Scientist: The target is the SUKH-4 immunity protein from Micromonosporaceae: MNDHHGGAWTLHRSDDGGVLADLVVNGGDFPWLYARVDPREGLAEVRPLFVEELRLLDGIDEDVESWEHAYEAVRNAVTLRYPDGQEVPEFLLHIDGNEAWWRWSDEPFDEQNA

The starting nanobody, numbered sequentially, is: QVQLVESGGGMVQPGGSLRLSCAASGFSLIAYQDHWVRRAPGKGPEWVSTIDSPIGGTSYADSVEGRFTISRDNAKNTLYLQMNSLKPEDTALYYCAKSVLRGKGDTTVYWGQGTQVTVSS

In silico complex, binder last:
Amino acid sequence: MNDHHGGAWTLHRSDDGGVLADLVVNGGDFPWLYARVDPREGLAEVRPLFVEELRLLDGIDEDVESWEHAYEAVRNAVTLRYPDGQEVPEFLLHIDGNEAWWRWSDEPFDEQNA
Amino acid sequence: QVQLVESGGGMVQPGGSLRLSCAASGFSLIAYQDHWVRRAPGKGPEWVSTIDSPIGGTSYADSVEGRFTISRDNAKNTLYLQMNSLKPEDTALYYCAKSVLRGKGDTTVYWGQGTQVTVSS
Repeated sequence: MNDHHGGAWTLHRSDDGGVLADLVVNGGDFPWLYARVDPREGLAEVRPLFVEELRLLDGIDEDVESWEHAYEAVRNAVTLRYPDGQEVPEFLLHIDGNEAWWRWSDEPFDEQNA
Repeated sequence: QVQLVESGGGMVQPGGSLRLSCAASGFSLIAYQDHWVRRAPGKGPEWVSTIDSPIGGTSYADSVEGRFTISRDNAKNTLYLQMNSLKPEDTALYYCAKSVLRGKGDTTVYWGQGTQVTVSS
């Protein structure tokens, strides 16, 4: 899956697979991709999770546990898909307003560490 | 309070091995990059190796590739550097470092105090 850099990735609701947003890539700075968020109707339902995650990210080195809980809530609520529609196995995604940036792995994490 | 504590340094003869450890407190290892960086006498810092947890892989400076192995034990919150086939030019103060990558060029790096490795006959 080496050719996932351009085009639109999509954000989906975990429970029904519905599309929440198109993430239109407009830049990169390894290991991050950057995108404009083109929202769909359901995105508002998950925005508070991303707001809380970002709020806690600023203090992550002082309270990593709170950030981890906030990020688990994001990961439980959404999935990320490549432009070809396949699910991204592991990702770290931030959304602030109409901007998104993420990094990812094409391989699942070791489940023994979960 | 965040702390990174290195251990495992010492004196060793050329061709020998050492294993460095870096114990982290006040952090989870999820969603960070961990690094080993060394500072030889009279020189600036030299990047040695990175492990990108849990999303990325490992990378090494050309000078150590094939001889050093970075690894991490998430359950113990501990970073390792296995150093084999040591050479006199590996003599340095070795630091672990942890990058908190927030994107948009917003990176905070935390450093340990270092552990000394001396390779001499």

All structures and binding effects here are computed estimates that would need testing by experiment.

In the binder's CDR3, R102 rests on target L57 and hydrogen-bonds to L57 and W101, while G105 has no steady partner. True or false: R102F/G105N strengthens binding.

Colleague: False; predicted binding weakens, and no reliable pose emerges. Losing arginine's hydrogen bonds or glycine's flexibility could be responsible. The start remains our template.

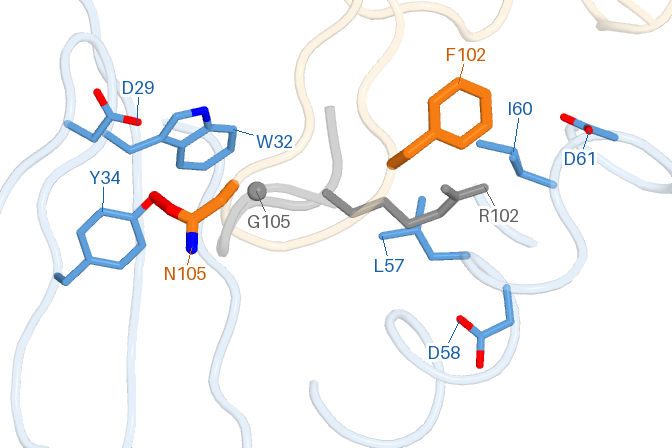
R102F/G105N is shown near target L57 and D58, with old side chains gray, new ones orange and target residues blue. These views use one predicted model apiece and draw its polar contacts as dashes; the text counts only contacts that most of the models share.

Scientist: Also in CDR3, L101 touches target W32, and K104 contacts target Y34 and W101 and salt-bridges to E99. What would you anticipate from L101K/K104P?

Colleague: A predicted improvement, so this becomes the template. K101 keeps target W32, salt-bridges to D29 and hydrogen-bonds to Y34, while P104 lies against target Y34 and W101. The binder shifts, bringing its I30 to target W67 and R103. Lysine may suit this aromatic and acidic patch, and proline may stiffen the loop.

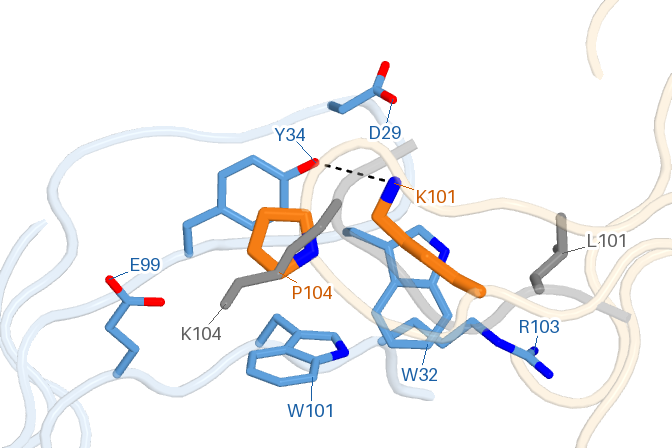
L101K/K104P is shown with target D29, W32, Y34 and W101.

Scientist: Y32 in CDR1 touches target I60, and K101 has that new salt bridge. Does Y32F/K101E gain or lose affinity?

Colleague: It loses predicted affinity and cannot be placed with confidence. Glutamate may be repelled by target D29, though the missing tyrosine hydroxyl could also matter.

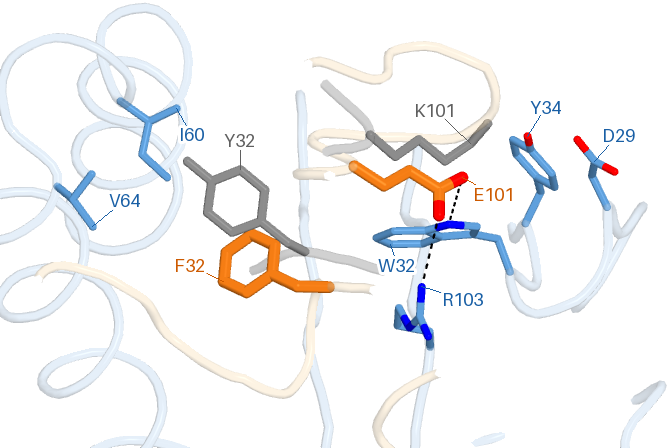
Y32F/K101E is shown with target D29, Y34 and I60.

Scientist: CDR1's Q33 touches target P31 and hydrogen-bonds to W32. Would Q33E/K101R, which also replaces that lysine, be a stronger or weaker candidate?

Colleague: Neither; it seems equivalent in the predictions. E33 pairs with target R103 and R101 keeps the bridge to target D29, but binder I55 leaves target S105. Gains and losses may cancel.

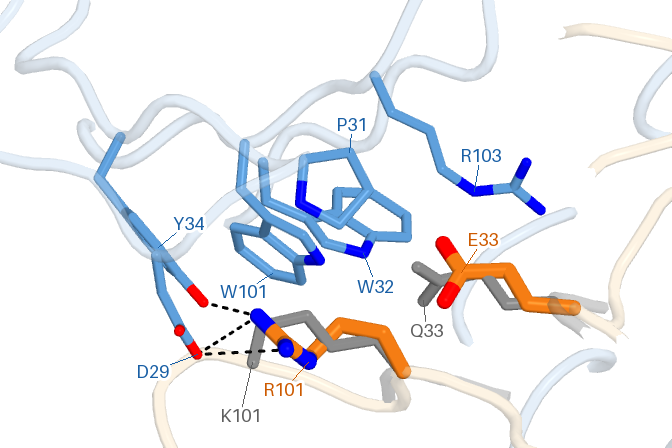
Q33E/K101R is shown with target D29, P31 and R103.

Scientist: The backbone of CDR2's S53 hydrogen-bonds to target R103, and binder R102 bonds to the backbone of target L57 and D58. True or false: S53G/R102S strengthens binding.

Colleague: False; computed binding is essentially unchanged. G53 has no steady contact and S102 only grazes the target helix, suggesting that those hydrogen bonds are dispensable.

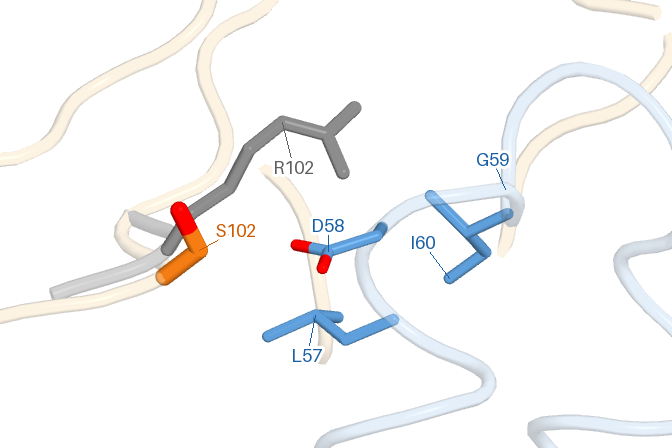
R102S is shown beside target L57 and D58.

Scientist: Binder Q33 still meets target P31 and W32, while CDR2's I55 lies along target R103, W104 and S105. What would you expect from Q33V/I55S?

Colleague: A large predicted improvement, and the template takes both edits. V33 nestles against target P31, W32 and R103, while S55 keeps only S105. Binder I30 reaches target F109, T50 reaches target F30, and A31's backbone bonds to target R103. Smaller side chains may let the loops settle closer, but neither edit can be credited alone.

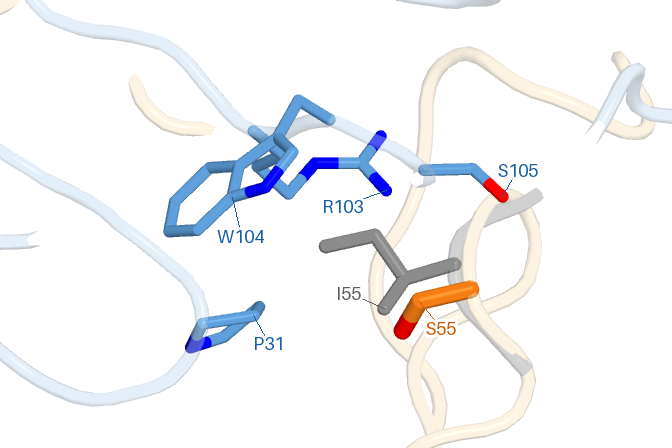
I55S is shown beside target R103, W104 and S105.

Scientist: CDR2's P54 touches target R103 and makes a backbone bond to S105. Binder R102, against target L57, now also salt-bridges to D58. Tell me whether P54L/R102V gains or loses affinity.

Colleague: It gains predicted affinity and becomes the template. Binder L54 spreads over target E90, F91, R103 and W104, while V102 keeps just L57. Framework A75 adds a backbone bond to target E111. Leucine's broader packing on the strands plausibly outweighs the lost polar contacts.

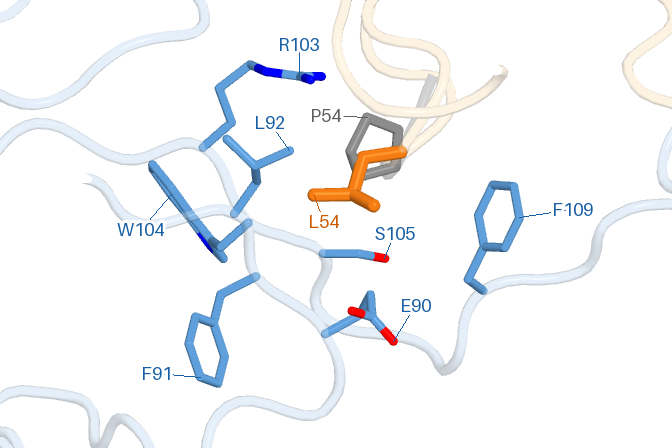
P54L is shown with target E90, F91, R103 and W104.

Scientist: In CDR2, S53 now only skims target R103 and F109, and G57 skims target F30. Would S53W/G57I be stronger or weaker?

Colleague: Weaker, the prediction suggests. I57 settles on target F30, but W53 gains nothing, and binder I30 loses the template's contact with target L92. The loop may accommodate the added bulk poorly.

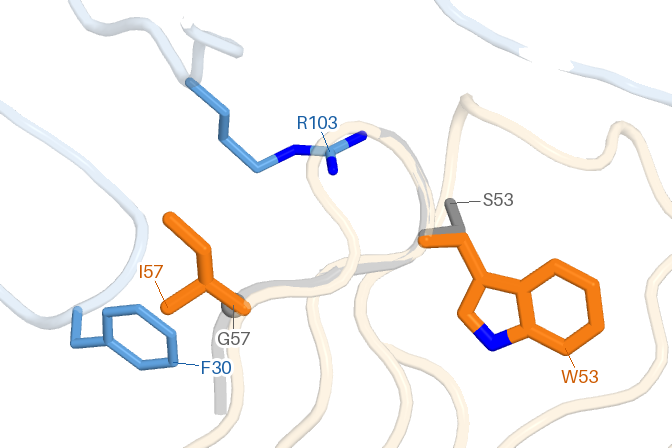
S53W/G57I is shown with target F30 and R103.

Scientist: CDR2's S59 touches target F30. Binder K101 lies against target W32, Y34 and W101, hydrogen-bonding to the latter two. True or false: S59M/K101V strengthens binding.

Colleague: False; modelled binding stays about level. M59 still touches target F30, and V101 gives up target Y34 but keeps W32 and W101, including the backbone bond. A positive charge therefore seems optional here.

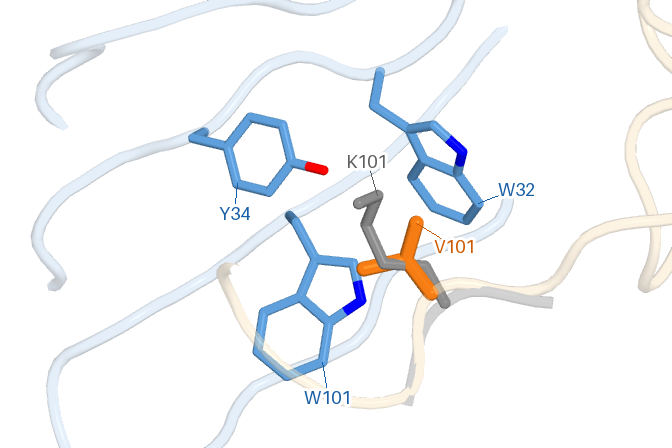
K101V is shown with target W32, Y34 and W101.

Scientist: Binder L54 covers the patch around target E90 and F91, and K101 sits among those aromatic rings. What would you anticipate from L54E/K101W?

Colleague: A steep predicted decline, with no dependable pose. Glutamate would replace hydrophobic packing with a negative charge near target E90, and tryptophan may crowd the rings. Either could do the damage.

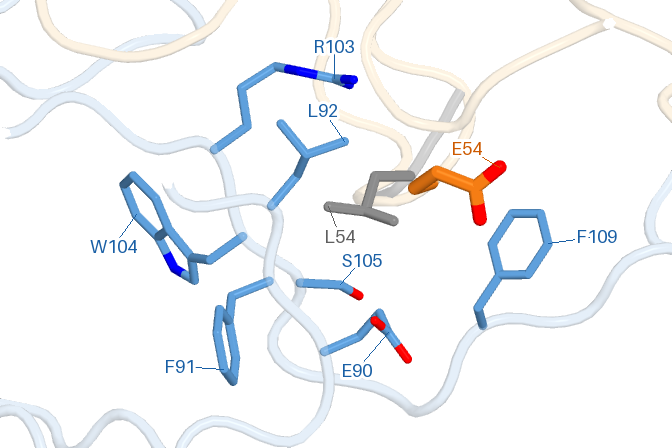
L54E is laid onto the template's pose near target E90, F91 and R103.

Scientist: Binder S53 brushes target R103 and F109, and K101 has the same aromatic partners. Does S53E/K101V gain or lose affinity?

Colleague: It loses a great deal of predicted affinity. The pose moves, E53 only grazes target F109, V101 keeps just target W32, and binder I30 loses target L92 and its backbone bond to R103. Since K101V is tolerated alongside S59M, suspicion falls on the glutamate or the combination.

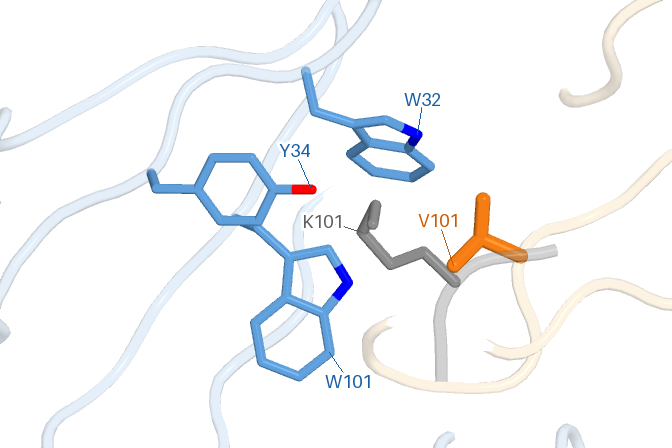
K101V is shown near target W32, Y34 and W101.

Scientist: Binder S55 rests on target S105, and CDR3's G103 hardly reaches target W101. Would S55H/G103Y make a stronger or weaker candidate?

Colleague: Weaker, by the prediction. H55 adds target F30, and Y103 meets target D96 and W101 and hydrogen-bonds to E99. However, binder L54, V102 and P104 lose target E90, L57 and E99, respectively. The larger side chains may win their contacts by displacing their neighbours.

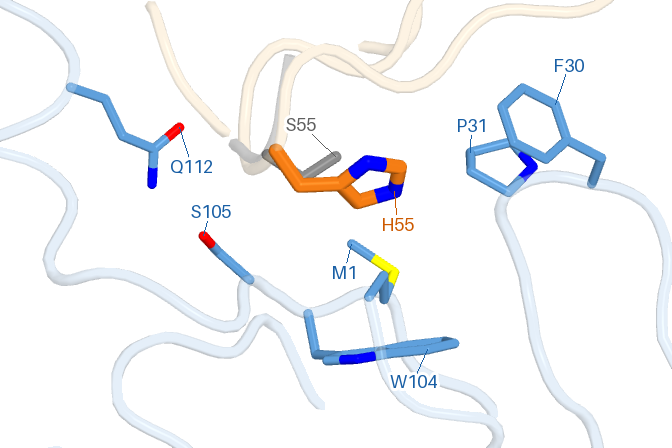
S55H is shown with target F30 and S105.

Scientist: Binder G57 brushes target F30, and V102 leans on target L57. True or false: G57S/V102R strengthens binding.

Colleague: False; expected binding is much the same. S57 meets target F30 and R102 regains its bridge to target D58, while binder Y110 loses a hydrogen bond to target D61. An exposed salt bridge may add little once the cost of shedding water is paid.

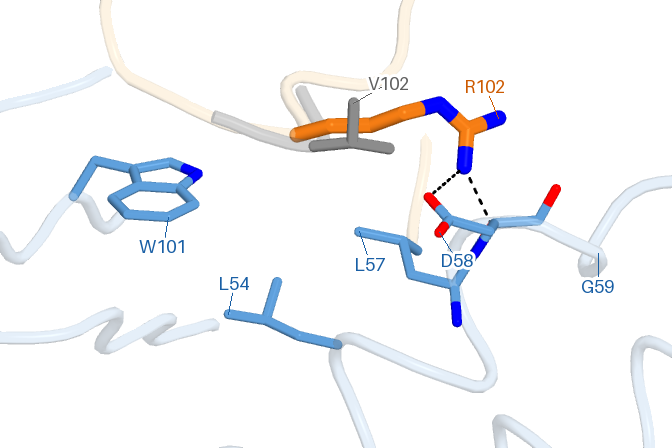
V102R is shown with target L57 and D58.

Scientist: Binder V33 fits against target P31, W32 and R103, while CDR2's D52 touches target P31 and salt-bridges to R103. What would you expect from V33K/D52E?

Colleague: A large predicted decline. E52 preserves the aspartate's contacts, but K33 keeps only target P31, and binder I30, T50 and L54 each lose packing. Lysine may be too long and too positive beside target R103, although the longer acid could also push the loops out of place.

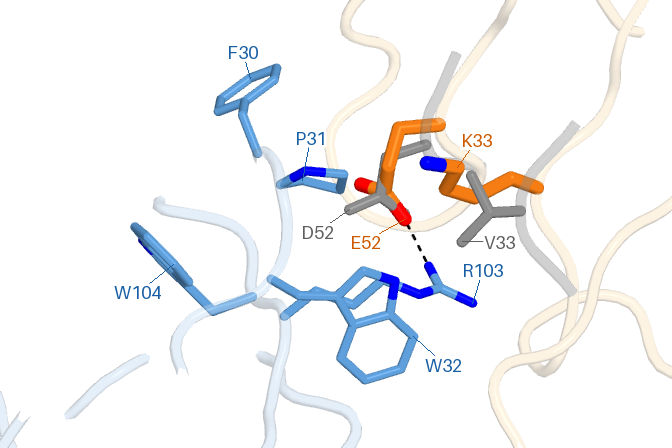
V33K/D52E is shown with target P31, W32 and R103.

Scientist: Binder L54 spans target E90, F91, R103 and W104, and CDR2's T58 grazes target F30. Tell me whether L54W/T58F gains or loses affinity.

Colleague: This mutant loses computed affinity. W54 reaches target Y71, L92 and Q112 but leaves W104, and F58 adds nothing. Binder I30 and D52 lose packing, and A75 loses its backbone bond. Tryptophan may be too large to fit without disturbing its surroundings.

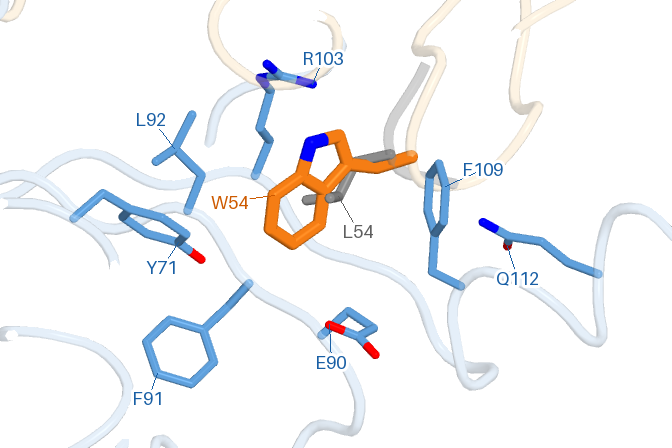
L54W is shown with target Y71, F91, L92 and Q112.

Scientist: CDR1's S28 skims the target helix around V64 and E68, and binder V102 touches target L57. Would S28T/V102L be stronger or weaker?

Colleague: Neither; the predictions look equivalent. T28 touches target V64 and hydrogen-bonds to E68, and L102 adds target D58, but binder I30 loses target L92. These changes may balance out.

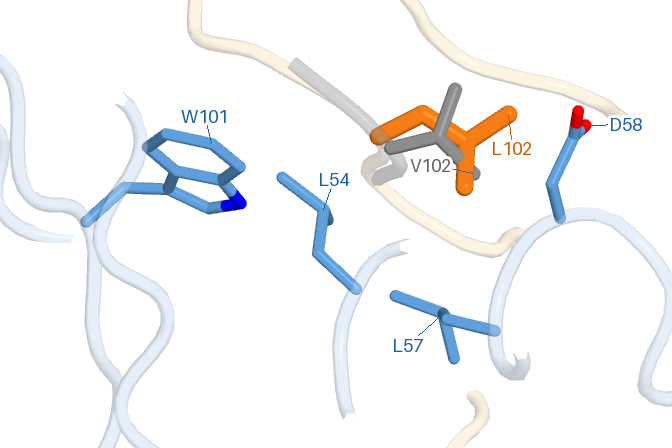
V102L is shown beside target L57 and D58.

Scientist: Which design ranks highest overall?

Colleague: The template carrying Q33V/P54L/I55S/L101K/R102V/K104P, which has a confidently modelled interface and is predicted to bind far better than the start: QVQLVESGGGMVQPGGSLRLSCAASGFSLIAYVDHWVRRAPGKGPEWVSTIDSLSGGTSYADSVEGRFTISRDNAKNTLYLQMNSLKPEDTALYYCAKSVKVGPGDTTVYWGQGTQVTVSS

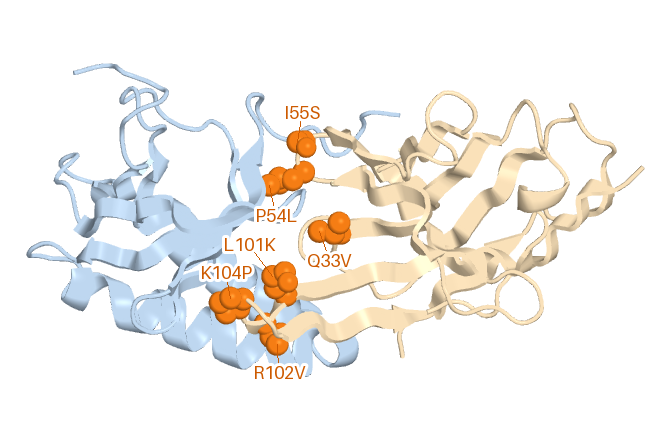
The whole final complex shows the target in pale blue and the binder in pale orange, with side chains that differ from the start as orange spheres.

Scientist: What does this target want from a binder?

Colleague: The edits come in pairs, so individual preferences are inferences. The predictions favor close packing around target R103: a compact hydrophobic residue at binder position 33, aspartate at 52 for the salt bridge, leucine at 54, and small residues at 53 and 55. Binder I30 supports this patch by touching target W67, L92 and F109.

In CDR3, they favor lysine, arginine or valine at 101 against target W32, with proline at 104 against target W101. Binder position 102 is permissive, with serine, valine, leucine and arginine all appearing in tolerated mutants.

They disfavor mutants with glutamate at binder positions 53, 54 or 101, lysine at 33, or bulky aromatics added to CDR2 or CDR3. New contacts seem to help little when they unsettle the packing already in place.